Substitutions in a minibinder against a Pseudomonas DUF1652 protein

The target was a DUF1652 domain-containing protein from Pseudomonas, possibly a single domain of it.

Target sequence: MNKLTFPGACQMMRWHFHPLGFEASMDAPRSMVARLFDRATGETLLAIAGIPCSTVMAAHDVERIIEAVEDELEAFQPSCAIRRSA

The site lay along the edge of a target β-sheet and took in part of the sheet's face and a neighbouring helix. The binder was a 93-residue minibinder.

Starting design: SNPSPKPVVIFRLSPEIASSEALKAFILRMLEELIRRVPSGESAEDIIKEVAKSEEERALGRPLANSLALFGDNIGNVEVEEKGDTIRMTIKQ

In the starting model, V8, I10 and R12 of the binder's first strand formed backbone hydrogen bonds with target A47 and A49. The binder's fourth helix reached target D27 and A28, and binder R88 made a salt bridge with target E72. All structures and binding effects described here were computed, and none was measured. Each variant was made from, and compared with, the best binder design so far, called the template.

The first variant combined V8F and P63V. V8 had rested against target L46 and F76, and P63 against target A28. The pair was predicted to diminish binding, and the starting design remained the template. No reliable bound arrangement emerged. Phenylalanine may have crowded the paired strands, but the two substitutions could not be judged separately.

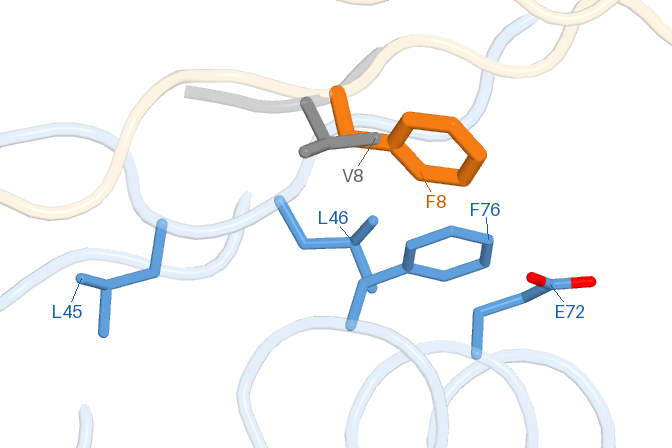
V8F near target L45, L46, E72 and F76, with the old side chain gray, the new one orange and target residues blue. Only one of the repeated predictions is pictured each time, with dashes for its possible hydrogen bonds; the text follows the consensus of the predictions, so the two can differ.

P5S and I10V came next, together. P5, in a loop, had touched target L45, while I10 had packed against target I48 and E72. This variant was predicted to boost binding and became the template. S5 met target E43 and hydrogen-bonded to the backbone of target T44. V10 kept the strand pairing and its contact with target E72. The added hydrogen bond or an easier fit of the smaller valine could have helped, but neither was isolated.

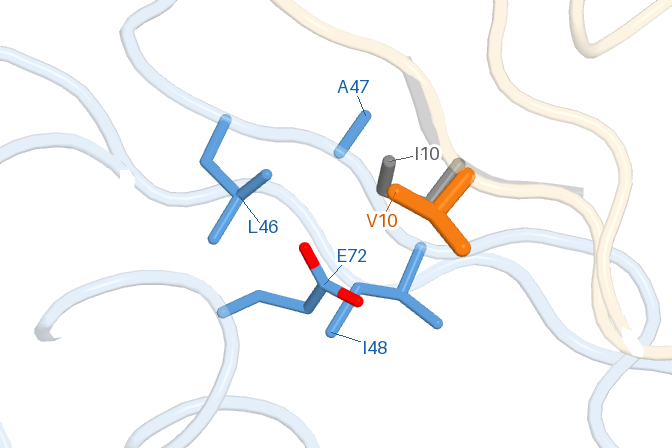
I10V beside target L46, A47, I48 and E72.

P63R replaced a fourth-helix proline that now only grazed target D27 and A28. It was predicted to boost binding greatly and was carried forward. R63 lay against both residues, formed a salt bridge with target D27 and hydrogen-bonded to target S31. Arginine probably suited this patch because its long, positively charged side chain could engage a carboxylate and a serine at once.

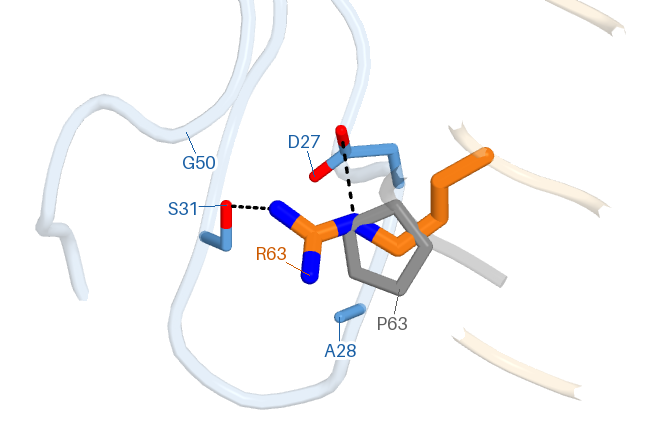
P63R with target D27, A28, S31 and G50.

R63M exchanged that arginine, with its links to target D27 and S31, for a long neutral side chain. Predicted binding was sharply diminished, so R63 stayed. Methionine still touched target D27 and A28 but made neither polar interaction, and binder V10 and R12 lost contact with target I48 and G50, respectively. Packing alone seemed insufficient at position 63.

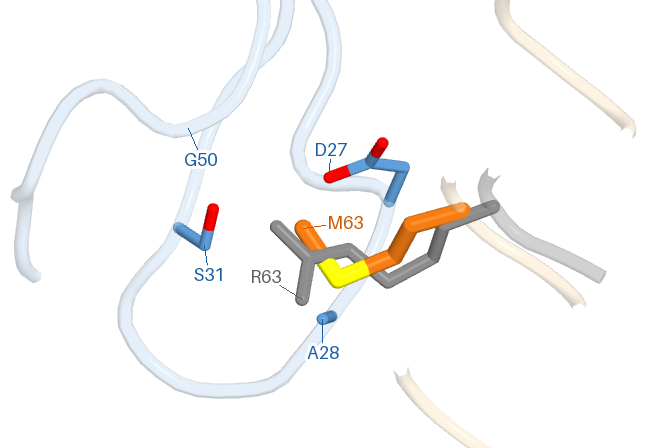
R63M with target D27, A28, S31 and G50.

K6N altered a loop lysine that had only brushed target Q77. Binding was predicted to be essentially unchanged, and the template kept K6. Asparagine made similarly faint contact with target L45, suggesting that neither side chain contributed much.

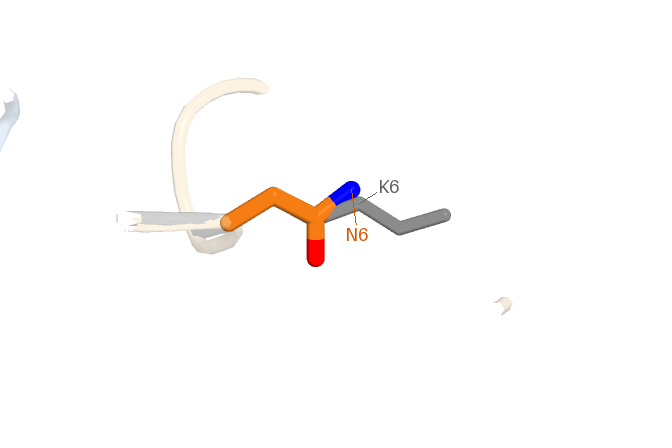
K6N, with no target residue close enough to be drawn.

R63P was paired with S67M. R63 had engaged target D27, A28 and S31, while S67, one helical turn along, had scarcely reached target A49. The combination was predicted to diminish binding and was set aside. M67 settled against target A49, but P63 retained only packing with target D27. Losing arginine's polar interactions probably outweighed anything methionine added.

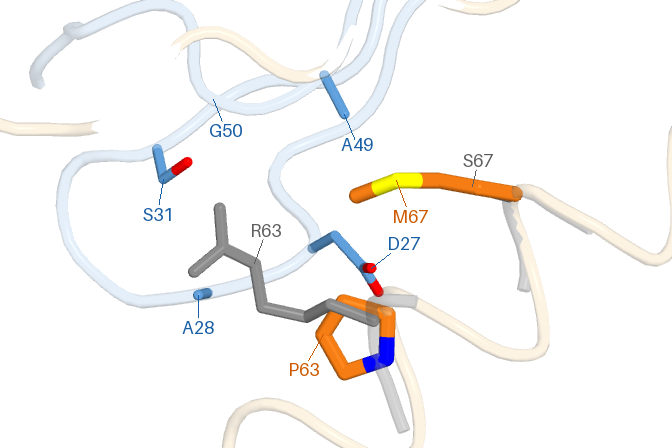
R63P and S67M with target D27, A28, S31, A49 and G50.

P7Y changed the proline just before the first strand, which had leaned on target T44. The substitution was predicted to diminish binding severely, and P7 was retained. The modelled complex was too uncertain to assign contacts. Proline's compact, rigid ring may have positioned the strand in a way that tyrosine could not.

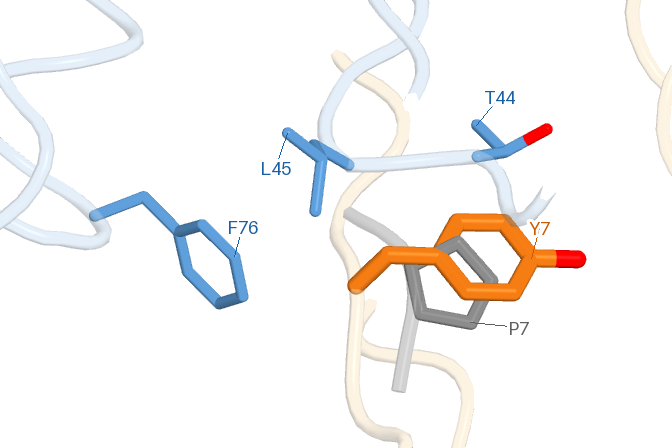
P7Y near target T44, L45 and F76.

V10R placed a long, charged side chain in the paired strand, where the template's valine had contacted target I48 and E72. Here predicted binding was greatly diminished, and valine stayed. No dependable placement of the binder was found. Although target E72 offered an opposite charge, arginine was probably hard to accommodate near the hydrophobic target residues L46, I48 and F76.

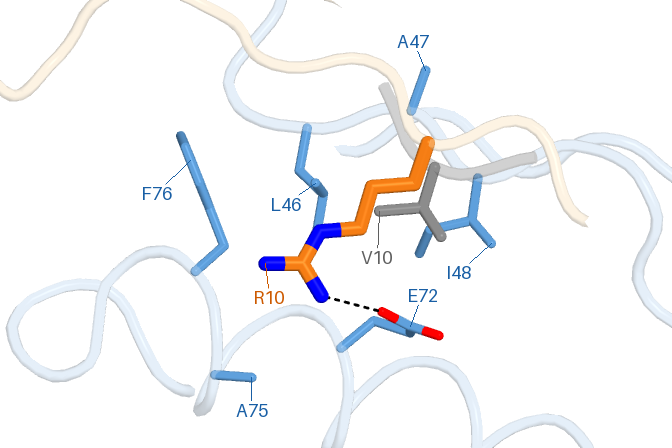
V10R among target L46, A47, I48, E72, A75 and F76.

R63A and L70M were introduced together. R63 had bonded to target D27 and S31, whereas L70 had lain at the fringe of target R35, T44 and A47. The variant was predicted to diminish binding markedly and was dropped. M70 reached target A47, but A63 made no lasting contact. The loss of arginine was the likelier cause, given R63M, although a cost from L70M could not be excluded.

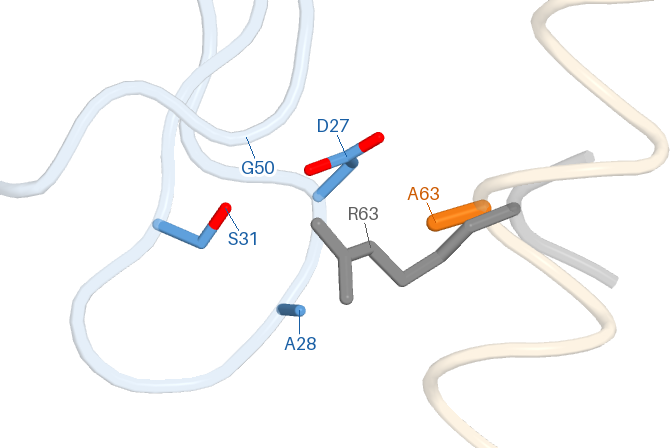
R63A with target D27, A28, S31 and G50.

Another variant joined F11Y with L70G. F11 had packed against target A49, and L70 had skimmed target R35, T44 and A47. Together they were predicted to diminish binding greatly, leaving the template as it was. Y11 still met target A49, while G70 had no stable contact. These small contact changes did not explain the result. Glycine might have destabilised the helix, or the tyrosine hydroxyl might have been poorly accommodated.

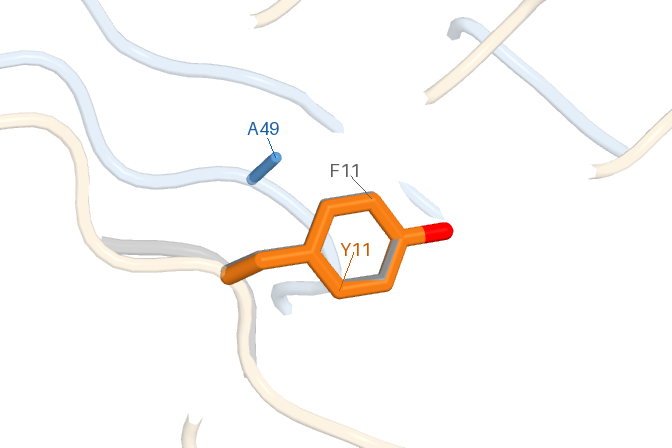
F11Y beside target A49.

R12E reversed the charge of a strand residue that had lain along target I48 and G50 and paired with the backbone of target A49. It was predicted to diminish binding and was not kept. E12 preserved all these contacts, so they offered no explanation. A negative charge may have been less welcome near an acidic target helix.

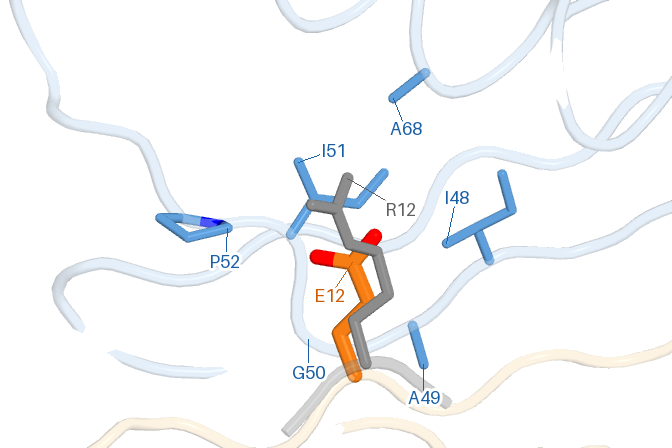
R12E with target I48, A49, G50, I51, P52 and A68.

R63K kept the positive charge at the position that had engaged target D27, A28 and S31. Predicted binding was strongly diminished, and arginine remained. Lysine touched target D27 but formed neither the salt bridge nor the hydrogen bond to target S31. Charge alone was apparently not enough, perhaps because arginine's broad guanidinium group could span partners that a single amine could not.

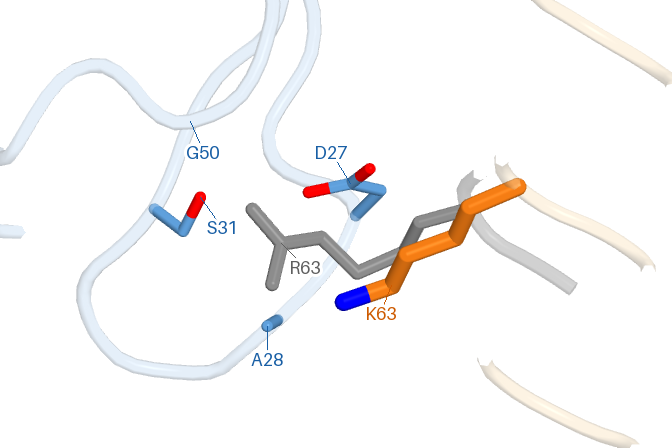
R63K with target D27, A28, S31 and G50.

S67L replaced the small polar residue that had barely reached target A49. This substitution was predicted to boost binding, and the variant became the template. L67 packed against target A49 and binder L70 gained contact with target R35, although binder V10 lost its contact with target I48. Leucine probably filled space over the small alanine with nonpolar surface, and it also favors helices more than serine does.

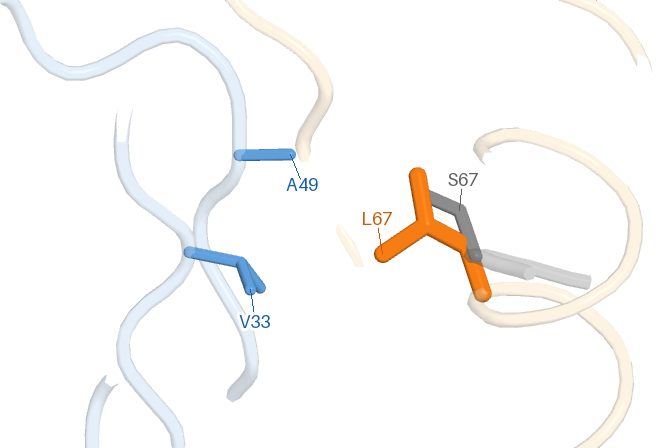
S67L near target V33 and A49.

V10I and R63N were then combined. In this template V10 had touched target F76, and R63 had kept its bonds to target D27 and S31. The pair was predicted to diminish binding, and neither substitution was adopted. I10 held the strand pairing and contacted target I48 and E72, while N63 hardly reached target D27. Asparagine was probably too short to stand in for arginine, and the separate effect of isoleucine remained unknown.

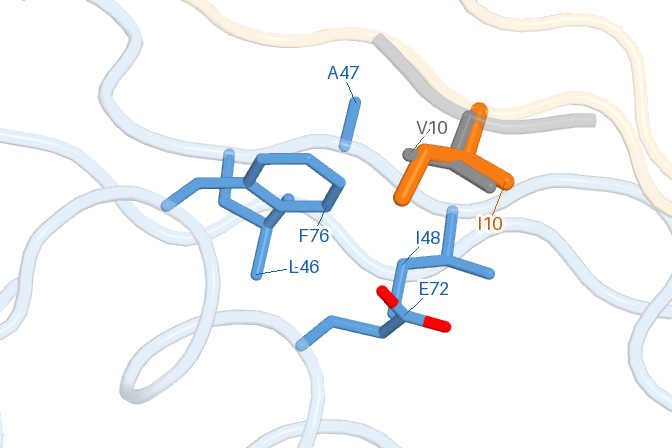
V10I beside target L46, A47, I48, E72 and F76.

F11S removed an aromatic ring that had covered target A49 and G50. The change was predicted to diminish binding, so F11 stayed. Serine made only marginal contact with target A49, and binder R12 lost its packing against target I48. A broad nonpolar side chain seemed better able to cover these two small target residues.

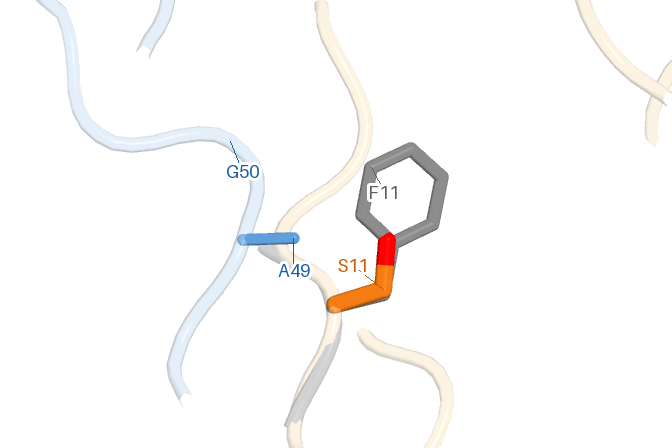
F11S beside target A49 and G50.

R63P was made alone on the template containing L67, again replacing the partner of target D27, A28 and S31. Predicted binding was heavily diminished, and the template stood. Proline only grazed target D27, while binder R12 and L70 lost contact with target G50 and R35, respectively. This mirrored P63R and suggested that arginine also helped seat the surrounding interface.

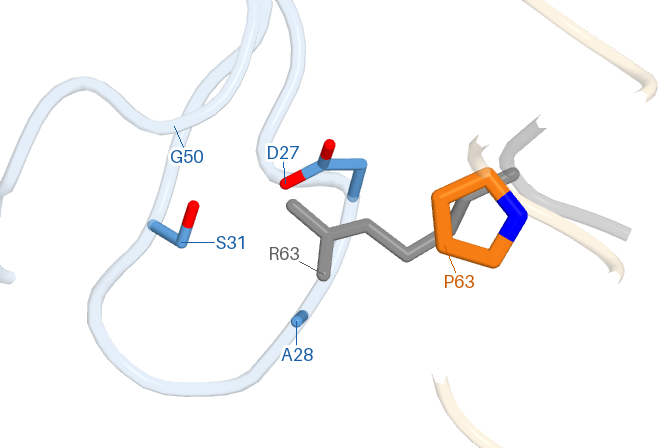
R63P with target D27, A28, S31 and G50.

R63L was combined with L70K. R63 had bridged target D27 and S31, and L70 had rested on target R35. The variant was predicted to diminish binding greatly and was discarded. L63 scarcely met target D27, while K70 contacted target R35 and A47. The missing polar bonds probably mattered, and lysine beside a target arginine may have added repulsion, but the two effects were not separated.

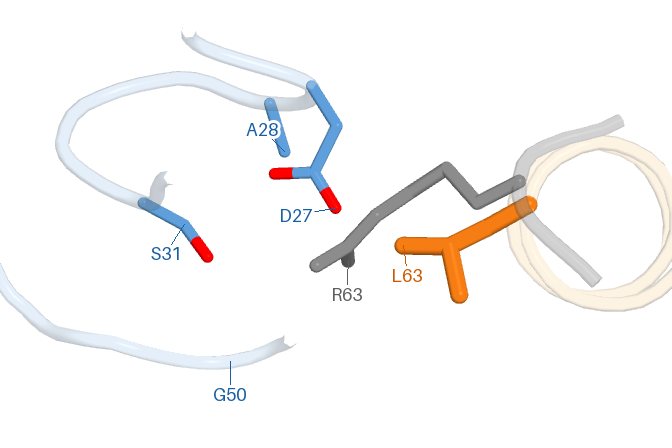
R63L with target D27, A28, S31 and G50.

The best design overall carried P5S, I10V, P63R and S67L. Together these were predicted to boost binding greatly over the start, and the interface was modelled with confidence.

Final design: SNPSSKPVVVFRLSPEIASSEALKAFILRMLEELIRRVPSGESAEDIIKEVAKSEEERALGRRLANLLALFGDNIGNVEVEEKGDTIRMTIKQ

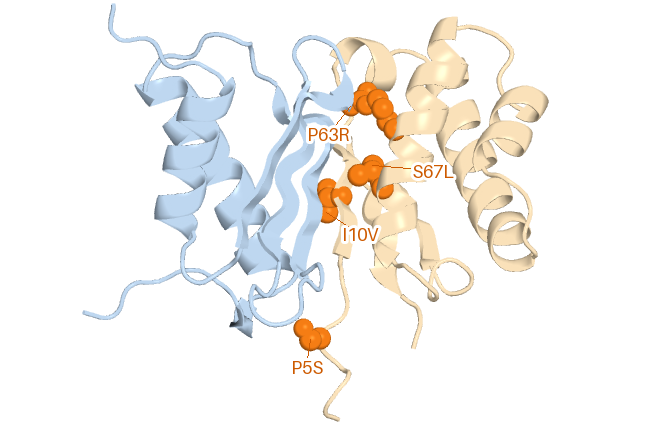
The whole final complex, with the target pale blue, the binder pale orange and side chains that differ from the start as orange spheres.

The predictions favored a binder strand paired with the backbone of target L45, A47 and A49. Along it, they favored compact hydrophobic residues at binder positions 8 and 10 near target F76, phenylalanine at 11 over target A49 and G50, and arginine over glutamate at 12, with P7 leading in against target T44. On the helix, the clearest preference was for arginine at binder position 63, bonded to both target D27 and S31, since every variant that replaced it diminished predicted binding. Leucine at 67 against target A49 was also favored. L70 against target R35 was less firmly supported, having been changed only in combinations. The predictions argued against tyrosine at 7, arginine at 10, serine at 11 and, above all, giving up the salt bridge and hydrogen bond at 63.